Designing an antibody against holo-[acyl-carrier-protein] synthase

The target is holo-[acyl-carrier-protein] synthase from the Parcubacteria group.

Target sequence: MKNARGFGVGVDIEDIGRFAELRRVKDKLFLQKIFTSRELDYCFSKNDPAPHLAARFCAKEAIVKALHSLGESDMSYADIEIIKLSRGAPYVRFVREQNDLHVSISLSHTKDIALASALAIRI

Starting antibody Fv, numbered sequentially along each chain: VH: QVQLVESGPALVKPTQTLTLTCSFSGFSLSTSGVGVSWIRQPPGKALEWLALIHWNDYKSYSSSLKTRLTISKDTSKSQVVLTMTNMDPVDTATYYCARLRQDGSRRDWFLDLWGRGTLVTVSS VL: QPVLTQPPSASGTPGQRVTISCSGSSSEFRLAYISWYQQVPGTAPKLLIYGNNKRPSGVPDRFSGSKSATSASLAISGLQSEDEADYYCAALDFLLGYQYVFGGGTKLTVL

This is the structural model for those sequences.
Amino acid sequence: MKNARGFGVGVDIEDIGRFAELRRVKDKLFLQKIFTSRELDYCFSKNDPAPHLAARFCAKEAIVKALHSLGESDMSYADIEIIKLSRGAPYVRFVREQNDLHVSISLSHTKDIALASALAIRI
Amino acid sequence: QVQLVESGPALVKPTQTLTLTCSFSGFSLSTSGVGVSWIRQPPGKALEWLALIHWNDYKSYSSSLKTRLTISKDTSKSQVVLTMTNMDPVDTATYYCARLRQDGSRRDWFLDLWGRGTLVTVSS
Amino acid sequence: QPVLTQPPSASGTPGQRVTISCSGSSSEFRLAYISWYQQVPGTAPKLLIYGNNKRPSGVPDRFSGSKSATSASLAISGLQSEDEADYYCAALDFLLGYQYVFGGGTKLTVL
């Protein structure tokens, strides 16, 4: 089996208010630059999308920081998808295949602040 | 001591190509989160961003001037070069190079040190 | 492309607190990190504020920055005659291909 060839860590904190009052149709072009359609479906299924949007953006920033620590090129936010399972931790999918990268994330928030951590491992 | 110095001043004729060199010292363009940018200012007018180059050779150009601009770096010489084709009298301005720095976020880049600027005059 | 809008001028008297606004025309402004630059006539610009509200070493604490979802502000307390200058807000718009954008500038007059 391949050995891990390095790892990167990233952390990000975001003000939830930065995502307040976004509307799926009115702000579609902006939202599509950051989020996948599946992420938007999930977030806008909630009474208040802002905490969920902020958490996912926060996770993507943490992931990009972790990848930069491994020497990876900048990746578009829309190429990273955060998937929430009904149970268990959320997980990360790359829209464009990244065969040698495994990424784990952890999310937390208060009423006003979202936090994410990311661990990226090159296999 | 950190500084940046633009080549010039320059007098060019319409349609000629301008080449500006930014020579810097006290920092390395191989350092993560560091870049160099070019900005111009026509007399009495606002600052206008032209181009940037990052430590990892990522490059970006002003969308309105993109077809006329090329930026490159030579890390071993501590230089960044801007080339601008098809110069016109409206391009007369002071041209600055400045150091880009990143803080925390990929979205937080700022120009923390500026050269003194160099006047480029395009004859009418 | 994003536009950063500033009032063309502002004024105040010595000792007064003055604010200069900067607003964005798009939803992407919500995520922007705003920098502020001071340019005394005949000189190169100087960084005053980065990351919306952070001061680099050597900038007096009477300069401060703040930001909301739709607007950013530079505040100058204890206004001094040496503060008479042009002030520019700026941001990197990484969502549109890393375009660095300056506002149109504000000429501050100290009366």
């Amino acid at each position: 089996m391949k050995n891990a060839r390095g790892f990167g860590v990233g952390v990000d904190i975001e003000d939830i208010g930065r995502f307040a009052e976004l509307r799926r149709v009115k702000d579609k072009l902006f939202l599509q630059k950051i989020f996948t359609s599946r992420e938007l479906d999930y977030c806008f299924s909630k009474n208040d999308p802002a905490p969920h949007l902020a958490a996912r953006f926060c996770a993507k920033e943490a992931i990009v920081k972790a990848l930069h620590s491994l020497g990876e090129s900048d990746m578009s936010y829309a190429d990273i998808e955060i998937i929430k399972l009904s149970r268990g931790a959320p997980y990360v999918r790359f829209v464009r295949e990244q065969n040698d990268l495994h990424v784990s994330i952890s999310l937390s928030h208060t009423k006003d602040i979202a936090l994410a951590s990311a661990l990226a491992i090159r296999i | 001591q950190v500084q940046l110095v633009e080549s010039g001043p320059a007098l060019v004729k319409p349609t000629q190509t301008l080449t500006l060199t930014c020579s810097f010292s006290g920092f390395s363009l191989s350092t993560s989160g560091v870049g160099v940018s070019w900005i111009r200012q026509p007399p009495g007018k606002a600052l206008e961003w032209l181009a940037l180059i990052h430590w990892n050779d990522y490059k970006s150009y002003s969308s309105s001037l993109k077809t006329r601009l090329t930026i490159s770096k030579d890390t071993s010489k501590s230089q960044v070069v801007l080339t601008m084709t098809n110069m016109d009298p409206v391009d007369t301005a002071t041209y600055y190079c400045a150091r880009l720095r990143q803080d925390g976020s990929r979205r937080d880049w700022f120009l923390d040190l500026w050269g003194r600027g160099t006047l480029v005059t395009v004859s009418s | 492309q994003p536009v950063l809008t500033q009032p063309p001028s502002a004024s105040g008297t010595p000792g007064q607190r003055v604010t200069i606004s900067c607003s964005g025309s798009s939803s992407e402004f919500r995520l922007a990190y705003i920098s502020w630059y001071q340019q005394v006539p005949g000189t190169a610009p100087k960084l005053l504020i980065y990351g919306n509200n952070k001061r680099p070493s050597g900038v007096p604490d009477r300069f401060s920055g703040s930001k909301s979802a739709t607007s950013a502000s530079l505040a100058i307390s204890g206004l001094q005659s040496e503060d008479e200058a042009d002030y520019y807000c700026a941001a990197l718009d990484f969502l549109l291909g890393y375009q660095y954008v300056f506002g149109g500038g504000t000429k501050l007059t100290v009366l």

All structures and outcomes here are computed predictions, and none has been confirmed by experiment.

What does leucine in place of heavy-chain Arg107 do? Predicted binding is improved. In CDR-H3, the arginine forms salt bridges with the target's Glu14 and Glu61 but lies near its similarly charged Arg18. Leucine keeps only the contact with target Phe57, suggesting that nonpolar packing without repulsion outweighs the bridges. This design becomes the parent, the basis for further substitutions.

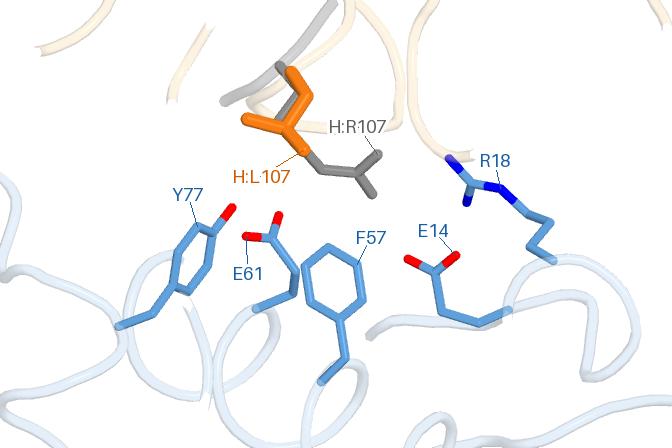
Leucine (orange) replaces heavy-chain Arg107 (gray) near target Glu14, Arg18, Phe57 and Glu61 (blue). Throughout, dashed lines are the polar contacts of just the one model drawn; some don't hold up in repeat predictions, and the text doesn't count them.

What about valine in place of heavy-chain Leu107? Predicted binding is greatly reduced. No reliable complex emerges, perhaps because the shorter valine cannot reach target Phe57 as leucine does. Leucine stays.

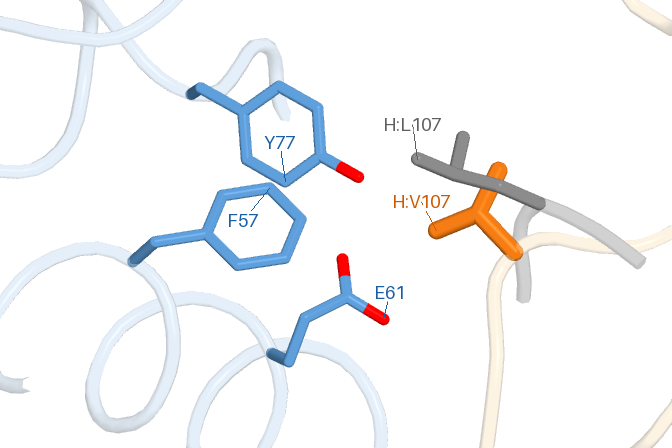
Valine at heavy-chain 107, overlaid on the parent's pose, with target Phe57, Glu61 and Tyr77.

How does glutamine fare in place of light-chain Leu31? It sharply reduces predicted binding. This CDR-L1 leucine nestles against the target's Arg18, Phe19, Phe30 and Phe57, and its backbone hydrogen-bonds to Arg18. With glutamine the antibody's placement is uncertain; a polar amide probably suits this aromatic patch poorly. The parent stands.

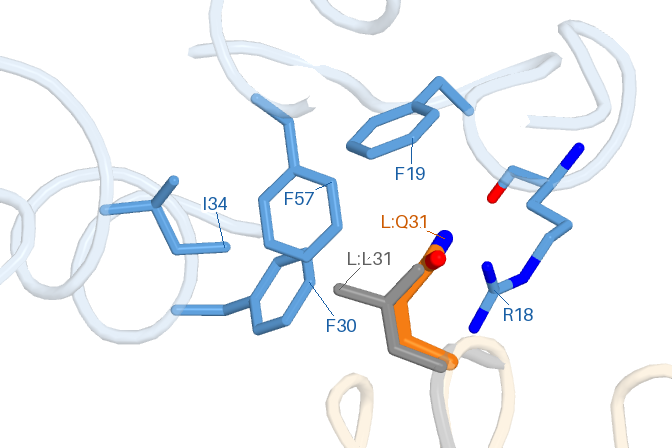
Glutamine at light-chain 31, overlaid on the parent's pose, with target Arg18, Phe19, Phe30 and Phe57.

What happens with lysine in place of light-chain Tyr33? Predicted binding is much reduced. The CDR-L1 tyrosine lies against target Arg18 and hydrogen-bonds to it. Lysine yields no dependable pose, plausibly because it trades a ring for a positive charge beside the arginine. Tyrosine is kept.

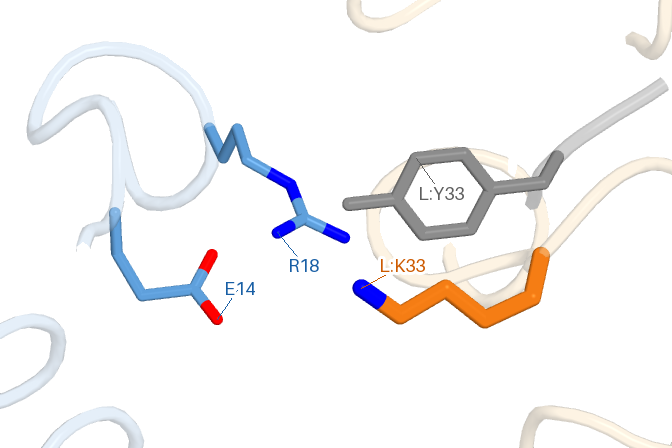
Lysine at light-chain 33, with target Glu14 and Arg18.

What follows from serine in place of heavy-chain Asn56 together with proline in place of light-chain Leu31? The pair greatly reduces predicted binding and is dropped. Asn56, in CDR-H2, only grazes target Ser73 and Asp74, whereas Leu31 fills the aromatic patch. Proline could spoil that fit and bend the loop, but the complex is unresolved and neither substitution can be singled out.

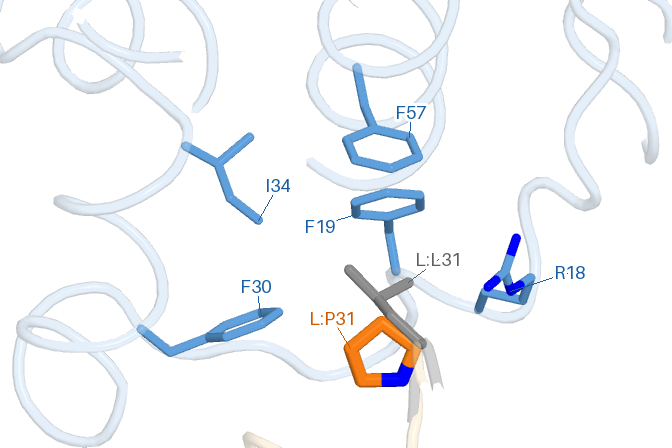
Proline at light-chain 31, overlaid on the parent's pose, with target Arg18, Phe19, Phe30 and Phe57.

What is the effect of glutamate in place of light-chain Phe94? Predicted binding is reduced. The CDR-L3 phenylalanine rests on target Ile34 and Tyr77, while glutamate finds no lasting partner, as might be expected of a charge on a nonpolar surface. Light-chain Leu95 picks up target Ile34, but light-chain Tyr33 loses its hydrogen bond to target Arg18. Phenylalanine remains.

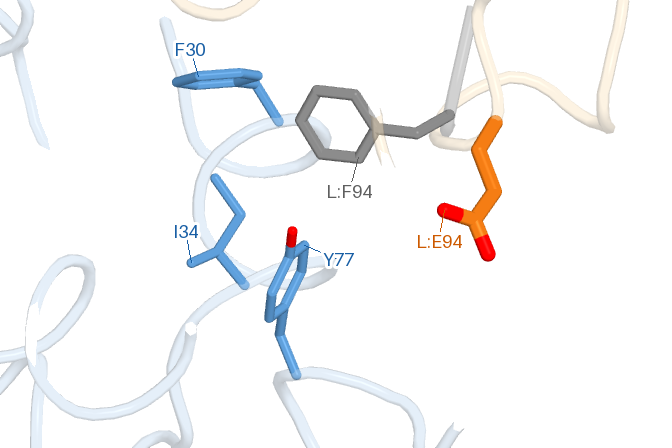
Glutamate at light-chain 94, with target Phe30, Ile34 and Tyr77.

And aspartate in place of heavy-chain Asn56? Predicted binding is greatly reduced, so the parent stands. The asparagine's faint contacts hardly explain why no convincing pose is found, though the new negative charge may repel the nearby target Asp74.

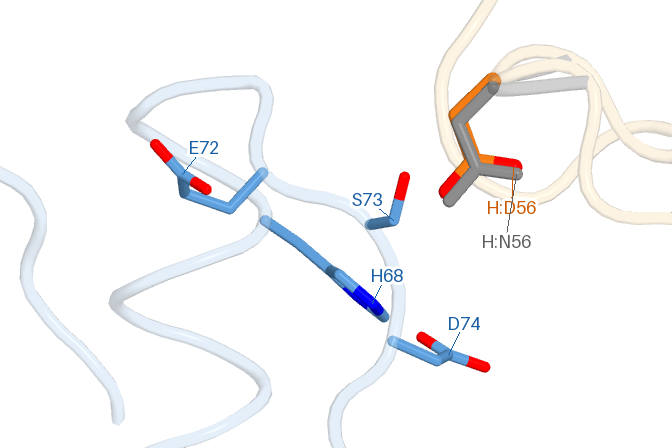
Aspartate at heavy-chain 56, overlaid on the parent's pose, with target Glu72, Ser73 and Asp74.

What if phenylalanine stands in place of both light-chain Tyr33 and light-chain Tyr98? Predicted binding is essentially unchanged. Position 33 loses its hydrogen bond but still lies against target Arg18, hinting that the ring matters more than the hydroxyl. Position 98, in CDR-L3, gives up a marginal contact with target Asp74, and light-chain Leu96 gains one with target Lys33. Neither substitution is carried forward.

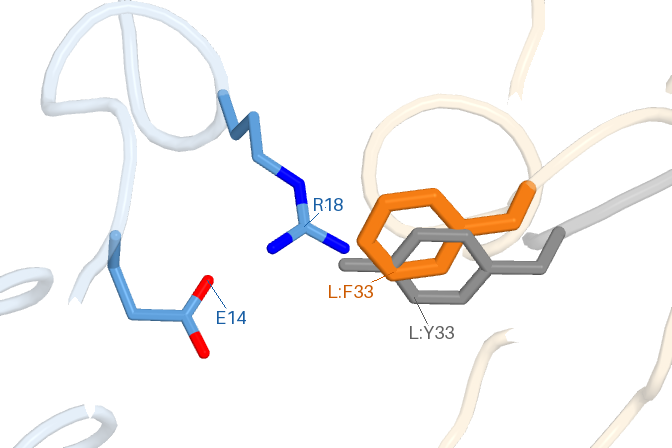
Phenylalanine at light-chain 33, with target Glu14 and Arg18.

How does proline do in place of heavy-chain Arg106? It greatly reduces predicted binding. The CDR-H3 arginine forms salt bridges with target Glu61 and Asp74, touches Val64 and Tyr77, and hydrogen-bonds to the latter. Proline leaves no trustworthy complex, possibly because its rigid backbone, lacking an amide hydrogen, distorts the loop. Arginine stays.

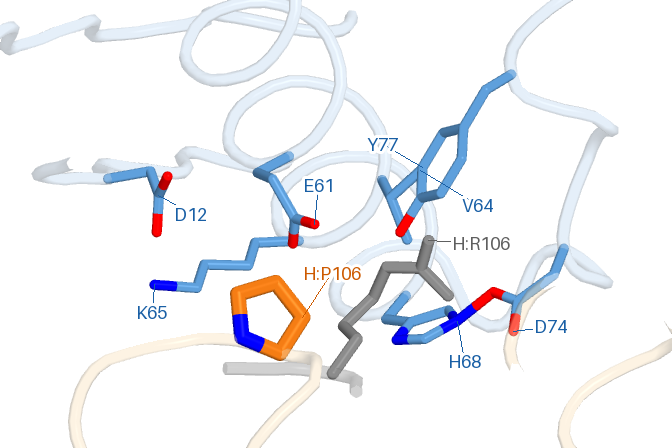
Proline at heavy-chain 106, with target Glu61, Val64, Asp74 and Tyr77.

What comes of arginine in place of light-chain Tyr98? Predicted binding is improved, and this design becomes the parent. Where tyrosine only brushes target Asp74, the long, positive arginine makes a salt bridge with target Glu61 and a hydrogen bond to target Tyr77.

The antibody also shifts, so the gain may have several sources. Heavy-chain Tyr58 meets target His68, and heavy-chain Asn56 and Ser105 hydrogen-bond to target Ser69 and the Ile13 backbone, respectively. Among the losses, light-chain Leu31 leaves target Phe57.

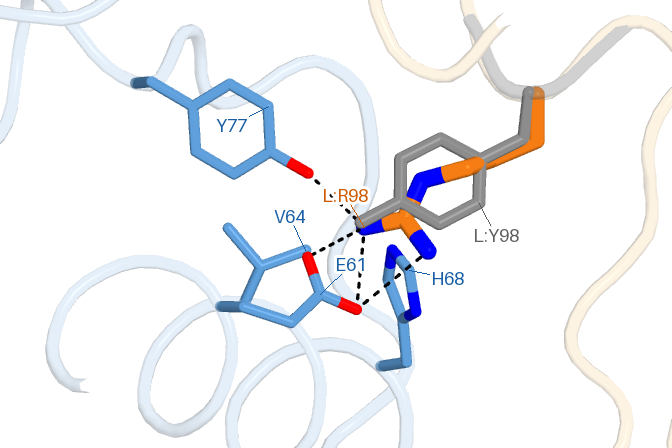
Arginine at light-chain 98, with the previous binder overlaid on the new pose, near target Glu61 and Tyr77.

What about glutamate in place of heavy-chain Asp103 along with aspartate in place of light-chain Asn52? Together they improve predicted binding, and both enter the parent. Position 103, in CDR-H3, has no persistent target contact before or after. Position 52, in CDR-L2, goes from none to a salt bridge with target Arg18.

That charge pairing is a plausible cause, but neither substitution is tested alone, and other contacts change too. Heavy-chain Ser105 gains a hydrogen bond to target Glu14 and the heavy-chain Arg106 backbone gains one to target Asp12, while bonds from heavy-chain Asn56 to target Ser69 and heavy-chain Ser105 to target Lys65 are among those lost.

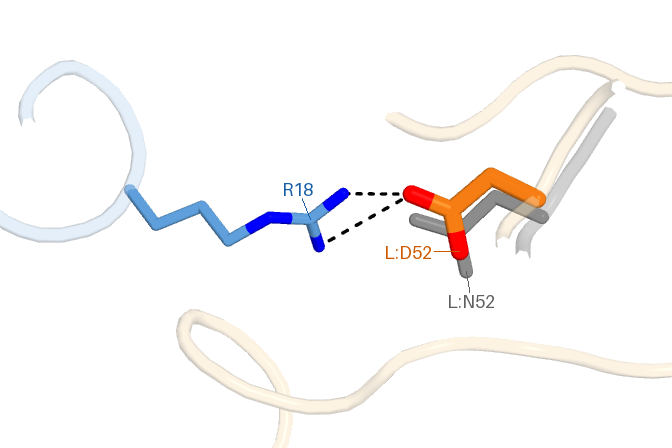
Aspartate at light-chain 52, with target Arg18.

What does glutamate in place of heavy-chain Gln102 bring? Predicted binding is about the same. A glancing CDR-H3 contact with target Lys65 becomes a salt bridge, whose benefit may be offset by the cost of stripping water from both charges. Glutamine is retained.

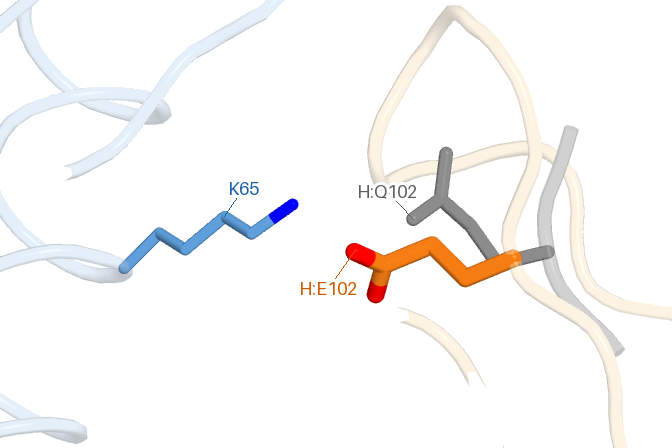
Glutamate at heavy-chain 102, with target Lys65.

How does glutamine fare in place of light-chain Phe94? Predicted binding is greatly reduced. In this parent the ring touches target Phe30, Phe57 and Tyr77; glutamine keeps only Tyr77. Heavy-chain Tyr58 also loses target His68 and Asp74, although CDR-H3 gains contacts. Since neutral glutamine and charged glutamate both do poorly, the missing hydrophobic ring is the likely cause. Phenylalanine stays.

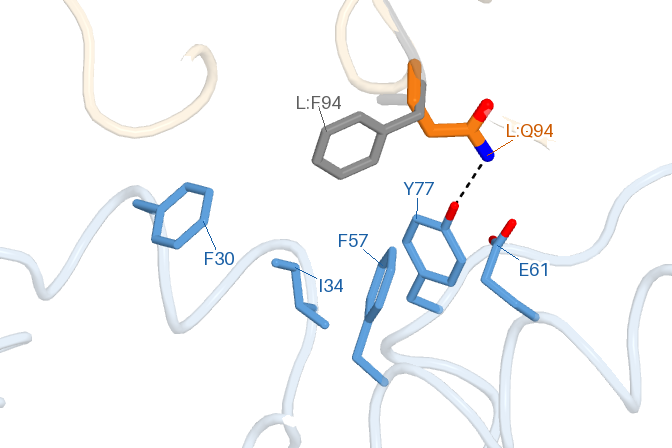
Glutamine at light-chain 94, with target Phe30, Phe57 and Tyr77.

What happens with glutamate in place of heavy-chain Arg106? Predicted binding is virtually unchanged. The salt bridge switches from target Glu61 to target Lys65, while the backbone hydrogen bond to target Asp12 and the packing against Asp12 and Lys65 persist. Either charge finds a partner, which suggests that proline's problem is its backbone. The parent keeps arginine.

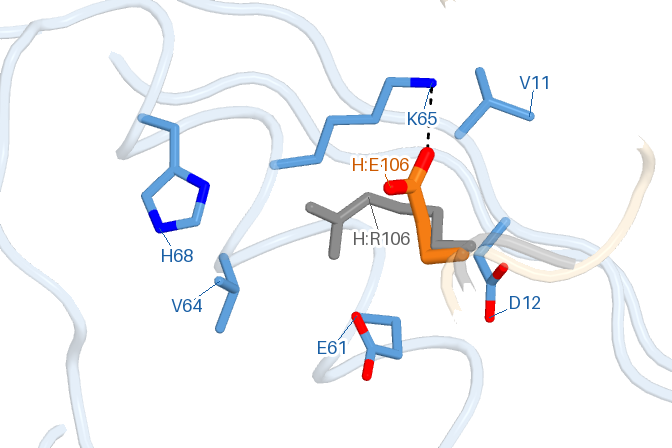
Glutamate at heavy-chain 106, with target Asp12, Glu61 and Lys65.

The best design overall carries heavy-chain Glu103 and Leu107 with light-chain Asp52 and Arg98. Its interface is confidently modelled, and its predicted binding is greatly improved over the start.

Final sequence: VH: QVQLVESGPALVKPTQTLTLTCSFSGFSLSTSGVGVSWIRQPPGKALEWLALIHWNDYKSYSSSLKTRLTISKDTSKSQVVLTMTNMDPVDTATYYCARLRQEGSRLDWFLDLWGRGTLVTVSS VL: QPVLTQPPSASGTPGQRVTISCSGSSSEFRLAYISWYQQVPGTAPKLLIYGDNKRPSGVPDRFSGSKSATSASLAISGLQSEDEADYYCAALDFLLGRQYVFGGGTKLTVL

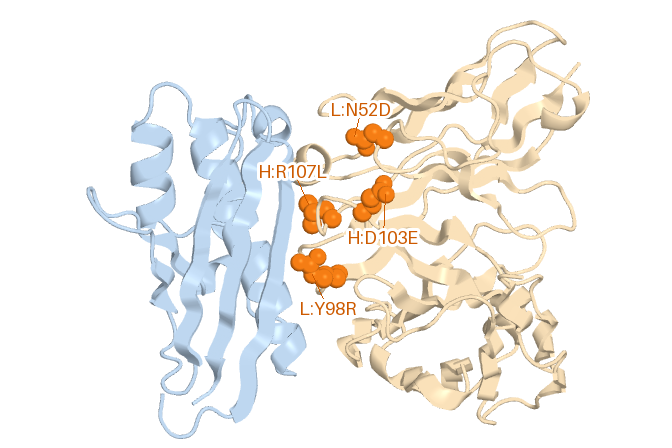
The final complex, with the target pale blue, the binder pale orange and the side chains that differ from the start as orange spheres.

For this target, the predictions favor hydrophobic side chains against Phe19, Phe30, Phe57 and Tyr77: leucine at heavy-chain 107 and light-chain 31, and phenylalanine at light-chain 94. Beside target Arg18 they favor an aromatic ring at light-chain 33 and probably an acid at light-chain 52. Arginine at light-chain 98 suits target Glu61 and Tyr77, while heavy-chain 106 accepts either arginine or glutamate.

They disfavor polar side chains at light-chain 31 and 94, lysine at light-chain 33, and, in the heavy chain, aspartate at 56, proline at 106 and the shorter valine at 107. An extra salt bridge does not by itself guarantee better predicted binding.